# Reading a minibinder interface on a DUF1311 protein

The target is a DUF1311 domain-containing protein from Azospirillum: MTTRTRTVRWMAGTALLSVTLCATVGTGQAADGPGLAQRVLAQPAEPRPKDCDANMLSLKICAAAEFRQADKALNTAYQAARKEMPDDKARALLLDAQRAWLKYRDAMCEWEGDGLYRDGSMSGLVILNCLTRVTTEQAKALDNAIKP

The starting binder has 94 residues: MKITKEDVEKLKKLINEFYEAVEEEDYEEMKKALESAAEFILDNMNGFAFTLAMYLYDYADNIDPENPKTKITIEEAKETAEAILKDAEEELEE

Modelled complex:
């Protein structure tokens, strides 16, 4: 499944599974683990810290805010692309592509944070930064696809 | 683009069908209700809350009495549905 294969990767999957299944998931690291994108988007935003670099909690709050902004950009790009579709078949193809992309994004970013990197305390931040990057790229791809 | 009061009321009815299905432990109806809510958002509300609507489809795919994660999936679906309704009400107030 890995689109970016590195010889060290296969160990990362094991660490992710251990963290996901252990009772320690959520203790002091409630924002970590599977479903992070969904949880961030479904929960109220934390107030933005004055200094995003002050500590790990501040880093994660600010990274989550950046991801929420990227998600808004994606929603806007999708709405624009849907309006440009000529018929229901094209709209259905767009939806199918976006659903597949969403599963890809969440799996790939989980792998980067929980699989590839071994420092569990950094996992949530790595995932959030990946979510922002990949979501921003997709919003731009949708906008470019409908340019005249 | 502003969503309409009629759209929000219809969305509330669809999401309430999900809540009722959860109380009845009717897994097939849970899946159908989530799919119907997602379809309504995407087809009638111009993709309002698009990413959250896509997650409703994923929850429906993963709700299965033989899946040990189904209870967590149902709770995540409830949280997402509540977020969608809260966002819809806020959009109407503008």
């Amino acid at each position: 499944m890995t689109t970016r294969t590195r010889t060290v990767r296969w160990m990362a999957g094991t660490a992710l599974l251990s963290v996901t299944l252990c009772a320690t998931v959520g203790t002091g690291q409630a924002a970590d683990g599977p479903g992070l994108a969904q949880r961030v988007l479904a929960q109220p935003a934390e107030p933005r810290p004055k200094d995003c670099d002050a500590n790990m909690l501040s880093l994660k709050i600010c990274a989550a805010a950046e991801f929420r902004q990227a998600d808004k950009a994606l929603n806007t790009a999708y709405q624009a692309a849907r309006k440009e579709m000529p018929d229901d078949k094209a709209r259905a193809l767009l939806l199918d592509a976006q659903r597949a992309w969403l599963k890809y994004r969440d799996a790939m970013c989980e792998w980067e944070g929980d699989g590839l990197y071994r420092d569990g305390s950094m996992s949530g931040l790595v995932i959030l930064n990946c979510l922002t990057r990949v979501t921003t790229e997709q919003a731009k791809a949708l906008d470019n696809a409908i340019k005249p | 683009m502003k969503i309409t009061k009629e759209d929000v009321e219809k969305l509330k009815k669809l999401i309430n069908e999900f809540y009722e299905a959860v109380e009845e432990e009717d897994y097939e109806e849970m899946k159908k209700a989530l799919e119907s809510a997602a379809e309504f958002i995407l087809d009638n509300m111009n993709g309002f809350a698009f990413t959250l609507a896509m997650y409703l489809y994923d929850y429906a795919d993963n709700i299965d009495p033989e899946n040990p994660k189904t209870k967590i999936t149902i709770e995540e679906a409830k949280e997402t549905a509540e977020a969608i309704l809260k966002d819809a009400e806020e959009e109407l107030e503008e």

The site is mostly helical. It offers hydrophobic patches at target L41, L95 and L102, polar and acidic groups at Q38, D71, N75, Q79 and D106, and positive charges at R82, R99, K103 and R105. The binder lays helix 3 across this surface, with helices 2 and 4 contributing from the sides.

All structures and binding outcomes here are computational predictions, and none has been measured. Each mutant is built on and compared with the reference, the best design so far. Mutations always refer to the binder.

## Contacts along the binder's helices

L42F enlarges a helix 2 leucine that rests against target L95. The mutant is expected to bind about as well as the reference and is not kept. Phenylalanine meets the same L95, so the extra bulk apparently finds nothing new to grip.

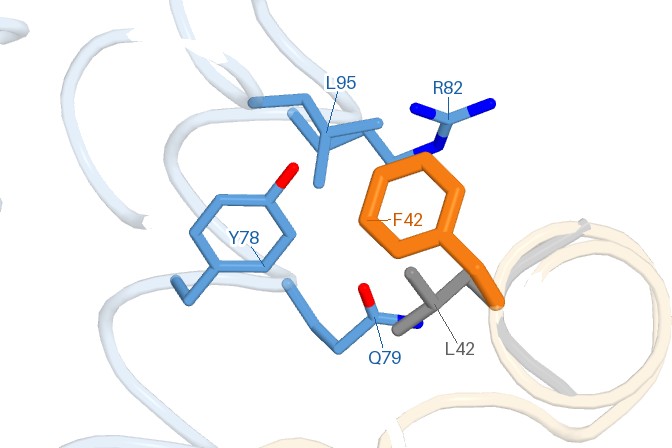
L42F beside target Y78, Q79, R82 and L95, with the old side chain gray, the new one orange and target residues blue. Here and below, any dashes link polar atoms that lie close in one sampled model; the text goes by what most predictions agree on, which may be fewer bonds.

T51I replaces a helix 3 threonine that packs against target L41 and hydrogen bonds to D71 and N75. A weaker binder is expected. Isoleucine reaches target L74 and L102, but the hydrogen bonds disappear. Both side chains branch close to the backbone, so the likely difference is the hydroxyl, whose polar partners isoleucine cannot satisfy.

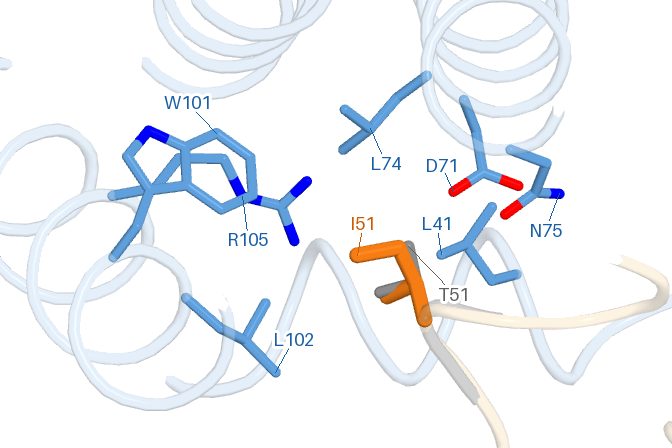
T51I among target L41, D71, L74, N75 and L102.

E79D shortens a helix 4 glutamate with no steady target contact. Expected binding is essentially unchanged, and the reference stays. Aspartate only grazes target A42, and although binder M54 gains contact with target L95, no benefit follows.

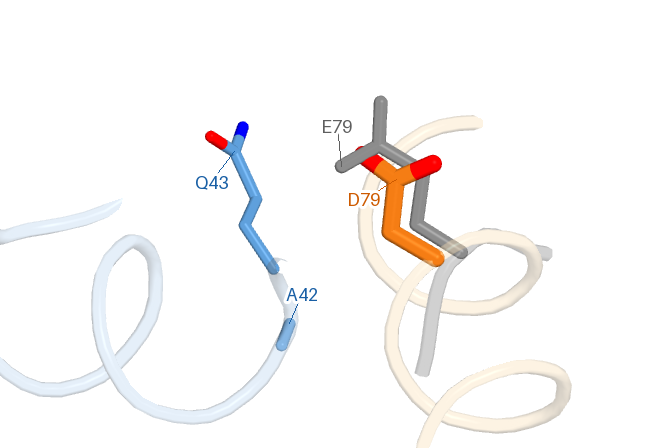
E79D near target A42 and Q43.

## Helix 3 and the loop before it

F48L/Y55W changes a loop phenylalanine that brushes target Q79, together with a helix 3 tyrosine that packs against target Q38, L102 and D106 and hydrogen bonds to R105 and D106. This mutant is expected to be a stronger binder and becomes the reference.

The binder shifts, and new backbone hydrogen bonds link its L48 to target N75, L42 to Q79 and F50 to D71. W55 still lies against target Q38 and L102 but lacks the tyrosine's hydrogen bonds. The new seating may explain the gain, though this mutant alone cannot separate the two mutations.

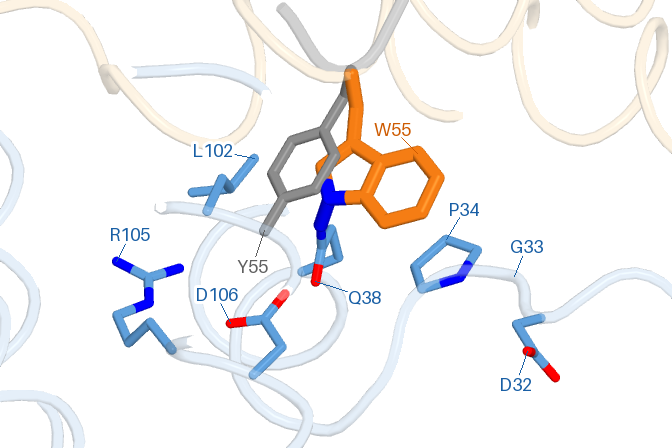
Y55W with target P34, Q38, L102, R105 and D106.

Y59K puts lysine in place of a helix 3 tyrosine that only skims target P34. The result is expected to be a much weaker binder. K59 barely reaches target Q38, while binder L52 loses its packing on Q38 and binder D87 its salt bridge to target K72. The ring may support the local structure more than its light contact suggests.

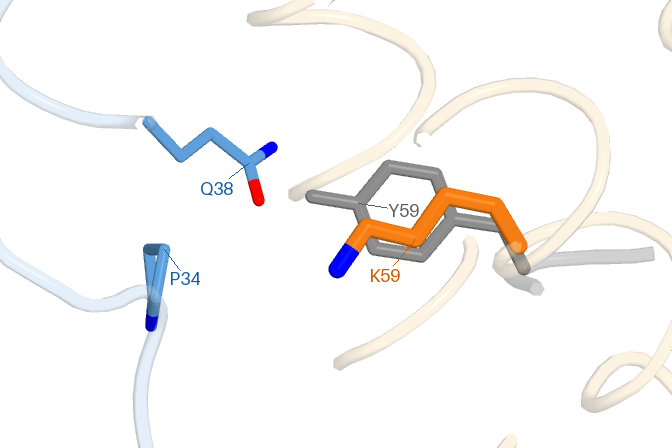
Y59K near target P34 and Q38.

A60L enlarges a helix 3 alanine that has no stable contact with the target. Expected binding falls sharply. Leucine makes no contact either, yet binder T51 loses hydrogen bonds to target D71 and R105. The larger side chain may crowd the binder's own core and disturb how helix 3 is presented.

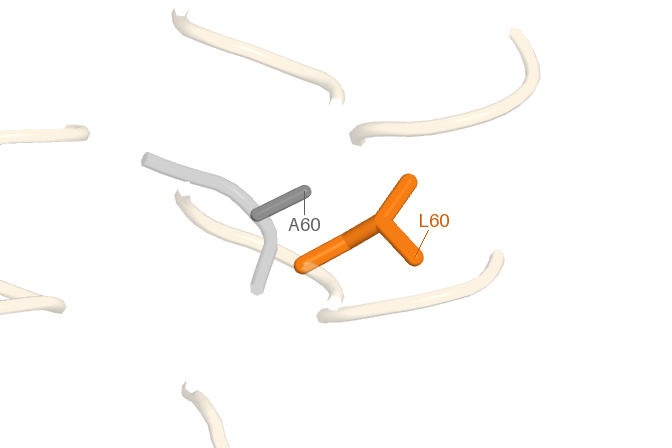
A60L, with no target residue close enough to be drawn.

## The target's arginines and the surface around P34

D43E lengthens the helix 2 aspartate that packs against target R82 and forms a salt bridge with it. The mutant is expected to be neither stronger nor weaker, so D43 stays. Glutamate keeps both interactions, probably because the flexible arginine can meet a carboxylate at either length.

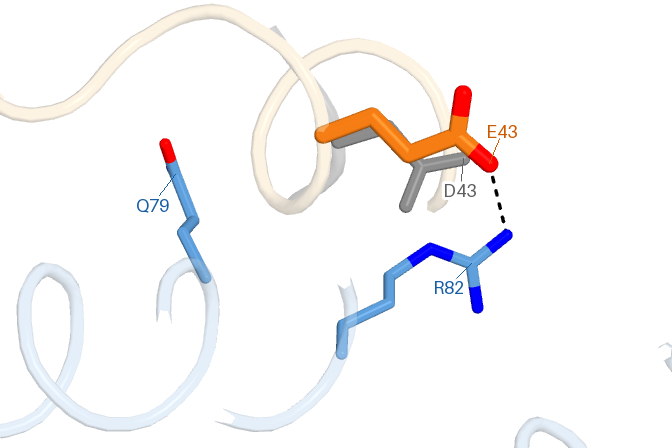
D43E beside target Q79 and R82.

Y57L/E76N alters a helix 3 tyrosine lying against target L95 and R99, and a helix 4 glutamate just touching target G33 and P34. The pair is expected to make a weaker binder. L57 retains the tyrosine's partners, N76 brushes target P34 and Q38, and binder L52 loses contact with Q38. These modest changes do not reveal which mutation is responsible.

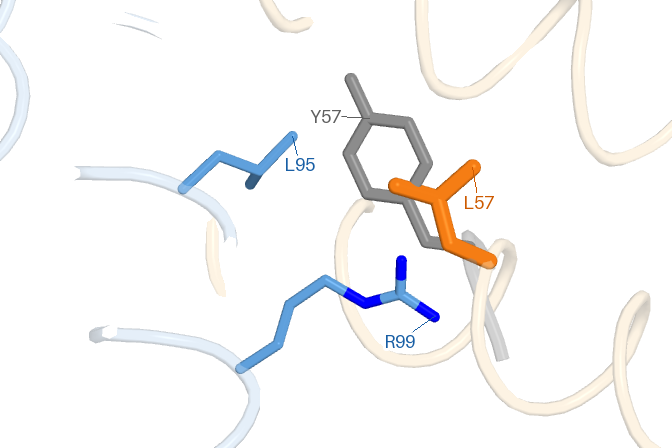
Y57L against target L95 and R99.

E76D shortens that same glutamate at the edge of target G33 and P34. Expected binding holds level, and the mutation is set aside. Aspartate keeps the charge but has no steady contact, suggesting that the original light touch contributes little.

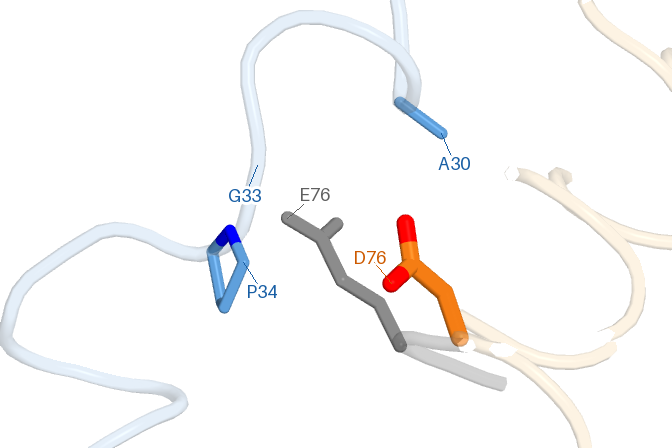
E76D near target A30, G33 and P34.

W55Y returns tyrosine to the position where tryptophan packs against target Q38 and L102. A stronger binder is expected, and it becomes the reference. Y55 keeps that packing and adds a hydrogen bond to target D106, while binder M54 gains contact with target Q98 and L102. The hydroxyl likely lets this ring serve both the hydrophobic patch and its acidic neighbor.

The reference now differs from the start only by F48L, so the loop mutation improves predicted binding without help from tryptophan.

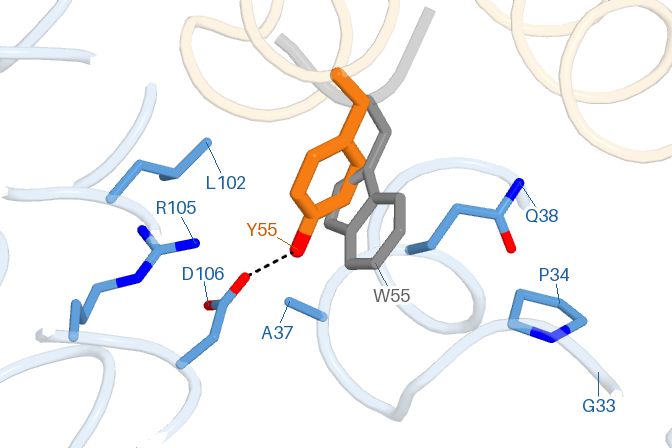
W55Y with target P34, Q38, L102, R105 and D106.

## The flanks of the site

L42E introduces an acid where leucine now packs against target Y78 and hydrogen bonds through its backbone to Q79. The mutant is expected to be a comparable binder and is not adopted. E42 forms a salt bridge with target R82, hydrogen bonds to Y78 and contacts L95. However, the binder shifts and its L48 loses the backbone bond to target N75, so gains and losses may cancel.

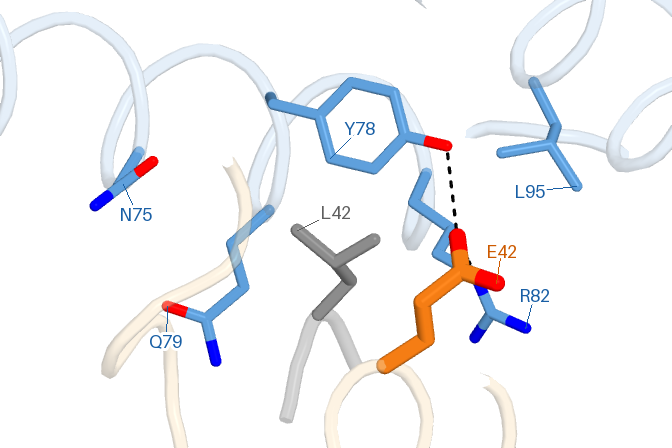
L42E among target Y78, Q79, R82 and L95.

Y57D/E91W replaces the tyrosine lying on target L95 and R99, plus a helix 4 glutamate that forms a salt bridge with target K72. This combination is expected to be a far weaker binder. D57 pairs with R99 but gives up the packing, W91 finds no steady partner, and the binder moves. Either the lost hydrophobic surface or the lost salt bridge could be responsible.

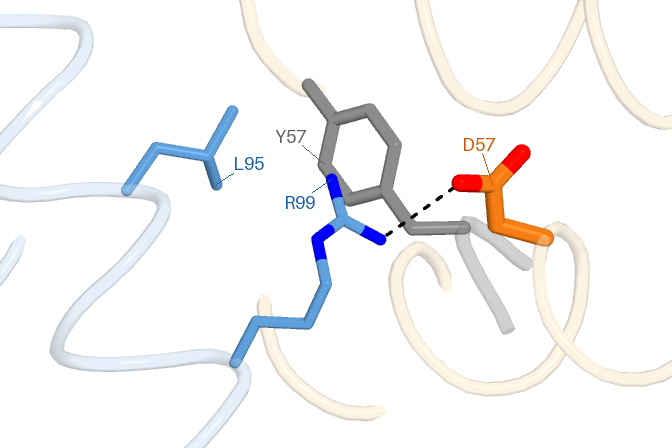
Y57D beside target L95 and R99.

K86P changes a helix 4 lysine that lightly touches target P44. Binding is expected to weaken. Proline makes no steady contact, and the binder repositions, with its L42 losing contact with target Y78 and Q79. Proline lacks the backbone NH needed for helical hydrogen bonding, so a distorted helix is a plausible cause.

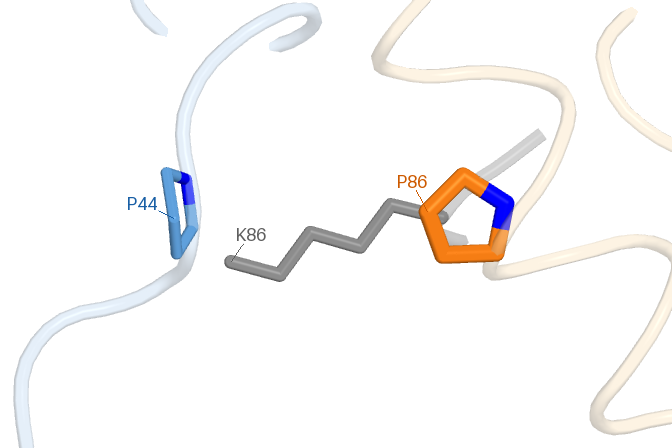
K86P near target P44.

## The start of helix 3 and the rim

F50K replaces a helix 3 phenylalanine that packs against target L74, N75, Y78 and Q98 and hydrogen bonds through its backbone to D71. A much weaker binder is expected. K50 barely reaches N75, and binder L42 loses its packing on target Y78. Lysine seems to offer nothing in exchange for the ring's contacts, and its charge may suit this arginine-rich site poorly.

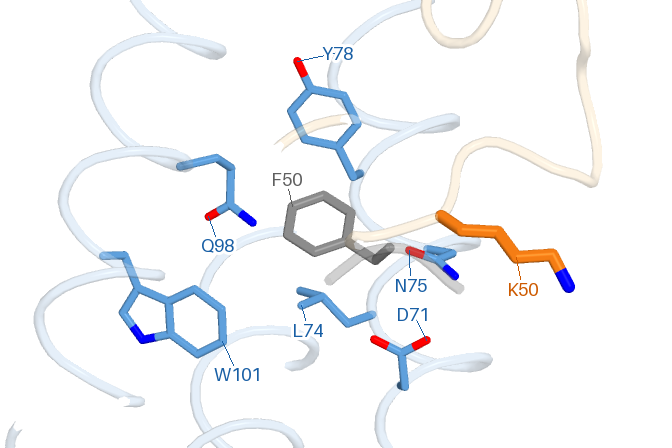
F50K among target D71, L74, N75, Y78 and Q98.

E39L/N44L makes two helix 2 residues hydrophobic, where the glutamate grazes target R82 and the asparagine grazes Q79. Expected binding drops steeply. Neither leucine holds a target contact, and the binder shifts, losing the packing of its D43 on R82. Polar residues may suit this rim better, but the separate effects are unknown.

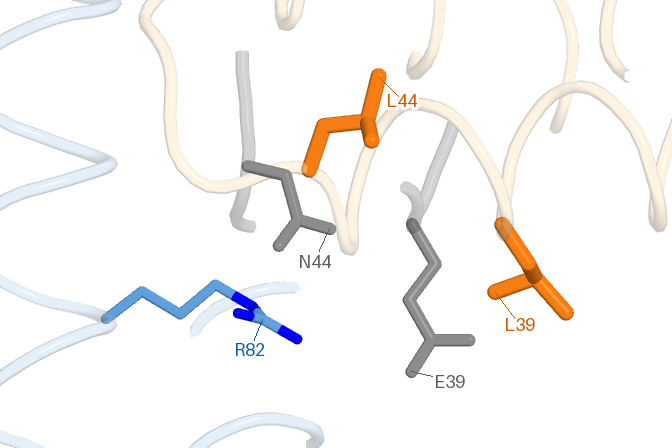
E39L/N44L near target R82.

I72V trims a helix 4 isoleucine that barely meets target D32. The mutant is expected to bind much like the reference, which stays in place. Valine has no steady contact and binder M54 loses its packing on target Y78, both apparently at little cost.

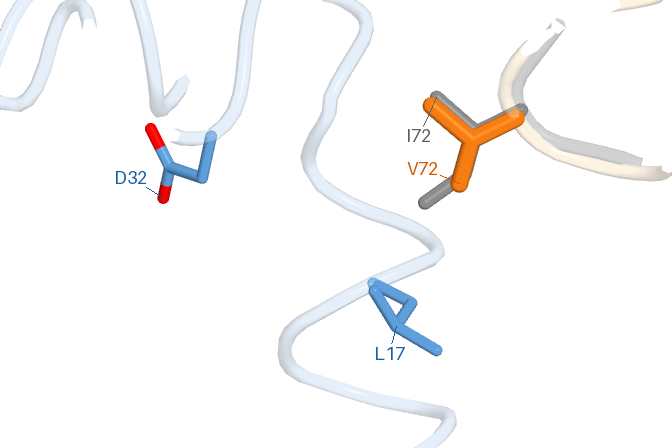
I72V near target L17 and D32.

F50D puts an acid in place of the ring that lies against target L74, N75, Y78 and Q98. This mutant is expected to be a stronger binder and takes over as the reference.

The binder settles differently, with D50 packing against target N75 and Q79 and hydrogen bonding to Q79. Binder G47 and T51 also gain hydrogen bonds to N75. The ring is therefore dispensable, and a short polar side chain appears to support a network that lysine does not. Aspartate is also generally favorable near the start of a helix, where lysine's positive charge is less welcome.

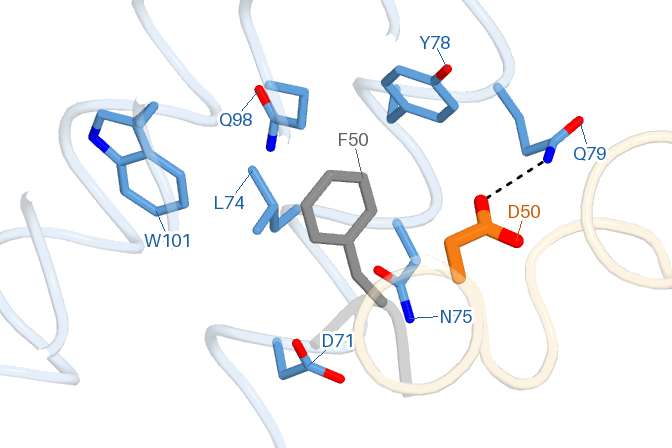
F50D with target D71, N75, Y78, Q79 and Q98.

Y57L/E79I changes the tyrosine on target L95 and R99, along with the helix 4 glutamate that now brushes target Q38. No real change in binding is expected, and the reference stands. L57 preserves the packing and adds a backbone hydrogen bond to R99, while I79 only grazes target A42. Leucine thus seems tolerable at 57, which casts some suspicion on E76N in the earlier pair, although the references differ.

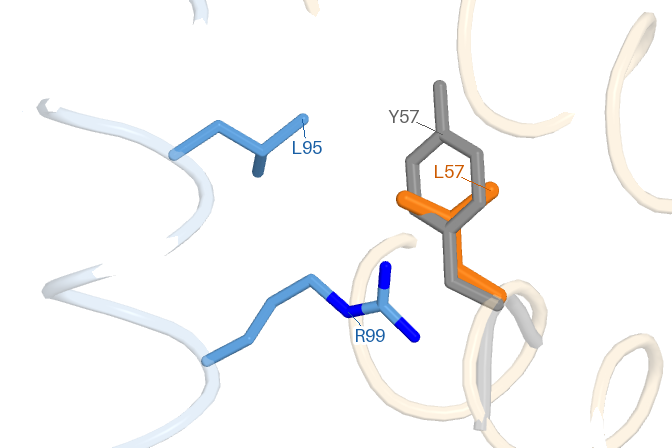
Y57L beside target L95 and R99.

## What the target wants

The best design carries F48L/F50D and retains the original Y55: MKITKEDVEKLKKLINEFYEAVEEEDYEEMKKALESAAEFILDNMNGLADTLAMYLYDYADNIDPENPKTKITIEEAKETAEAILKDAEEELEE

It is expected to be a much stronger binder than the start, and its interface is predicted with confidence.

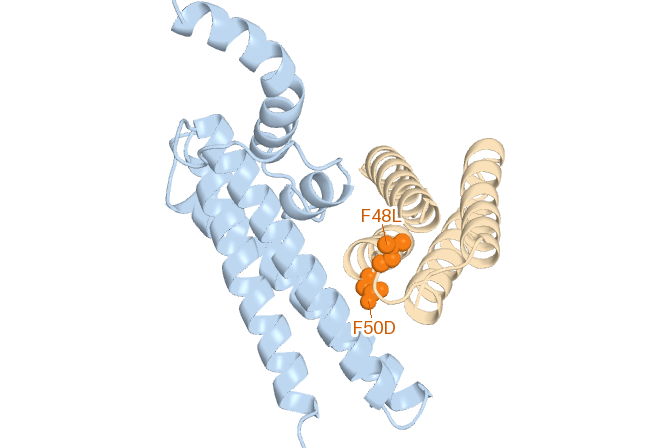
The final complex, with the target pale blue, the binder pale orange and side chains that differ from the start as orange spheres.

The predictions favor an interface carried by helix 3, with polar side chains at its beginning. Binder D50 and T51, helped by the G47 backbone, engage target D71, N75 and Q79, and leucine is preferred to phenylalanine at nearby position 48. Farther along, binder L52, M54 and Y57 supply hydrophobic surface for target L41, L95 and L102. Position 55 favors tyrosine, whose hydroxyl can reach target R105 and D106.

Acids complement the target's positive charges: binder D58 and D61 meet R99, D58 also meets K103, and either acid at binder position 43 serves R82. Position 42 tolerates varied chemistry, and conservative changes at 72, 76 and 79 make little predicted difference.

The predictions argue against removing the hydroxyl at 51, placing lysine at 50 or 59, enlarging A60, putting proline at 86, or making 39 and 44 both hydrophobic. Several of these positions scarcely touch the target, so residues that may hold the binder in shape deserve as much care as those at the interface.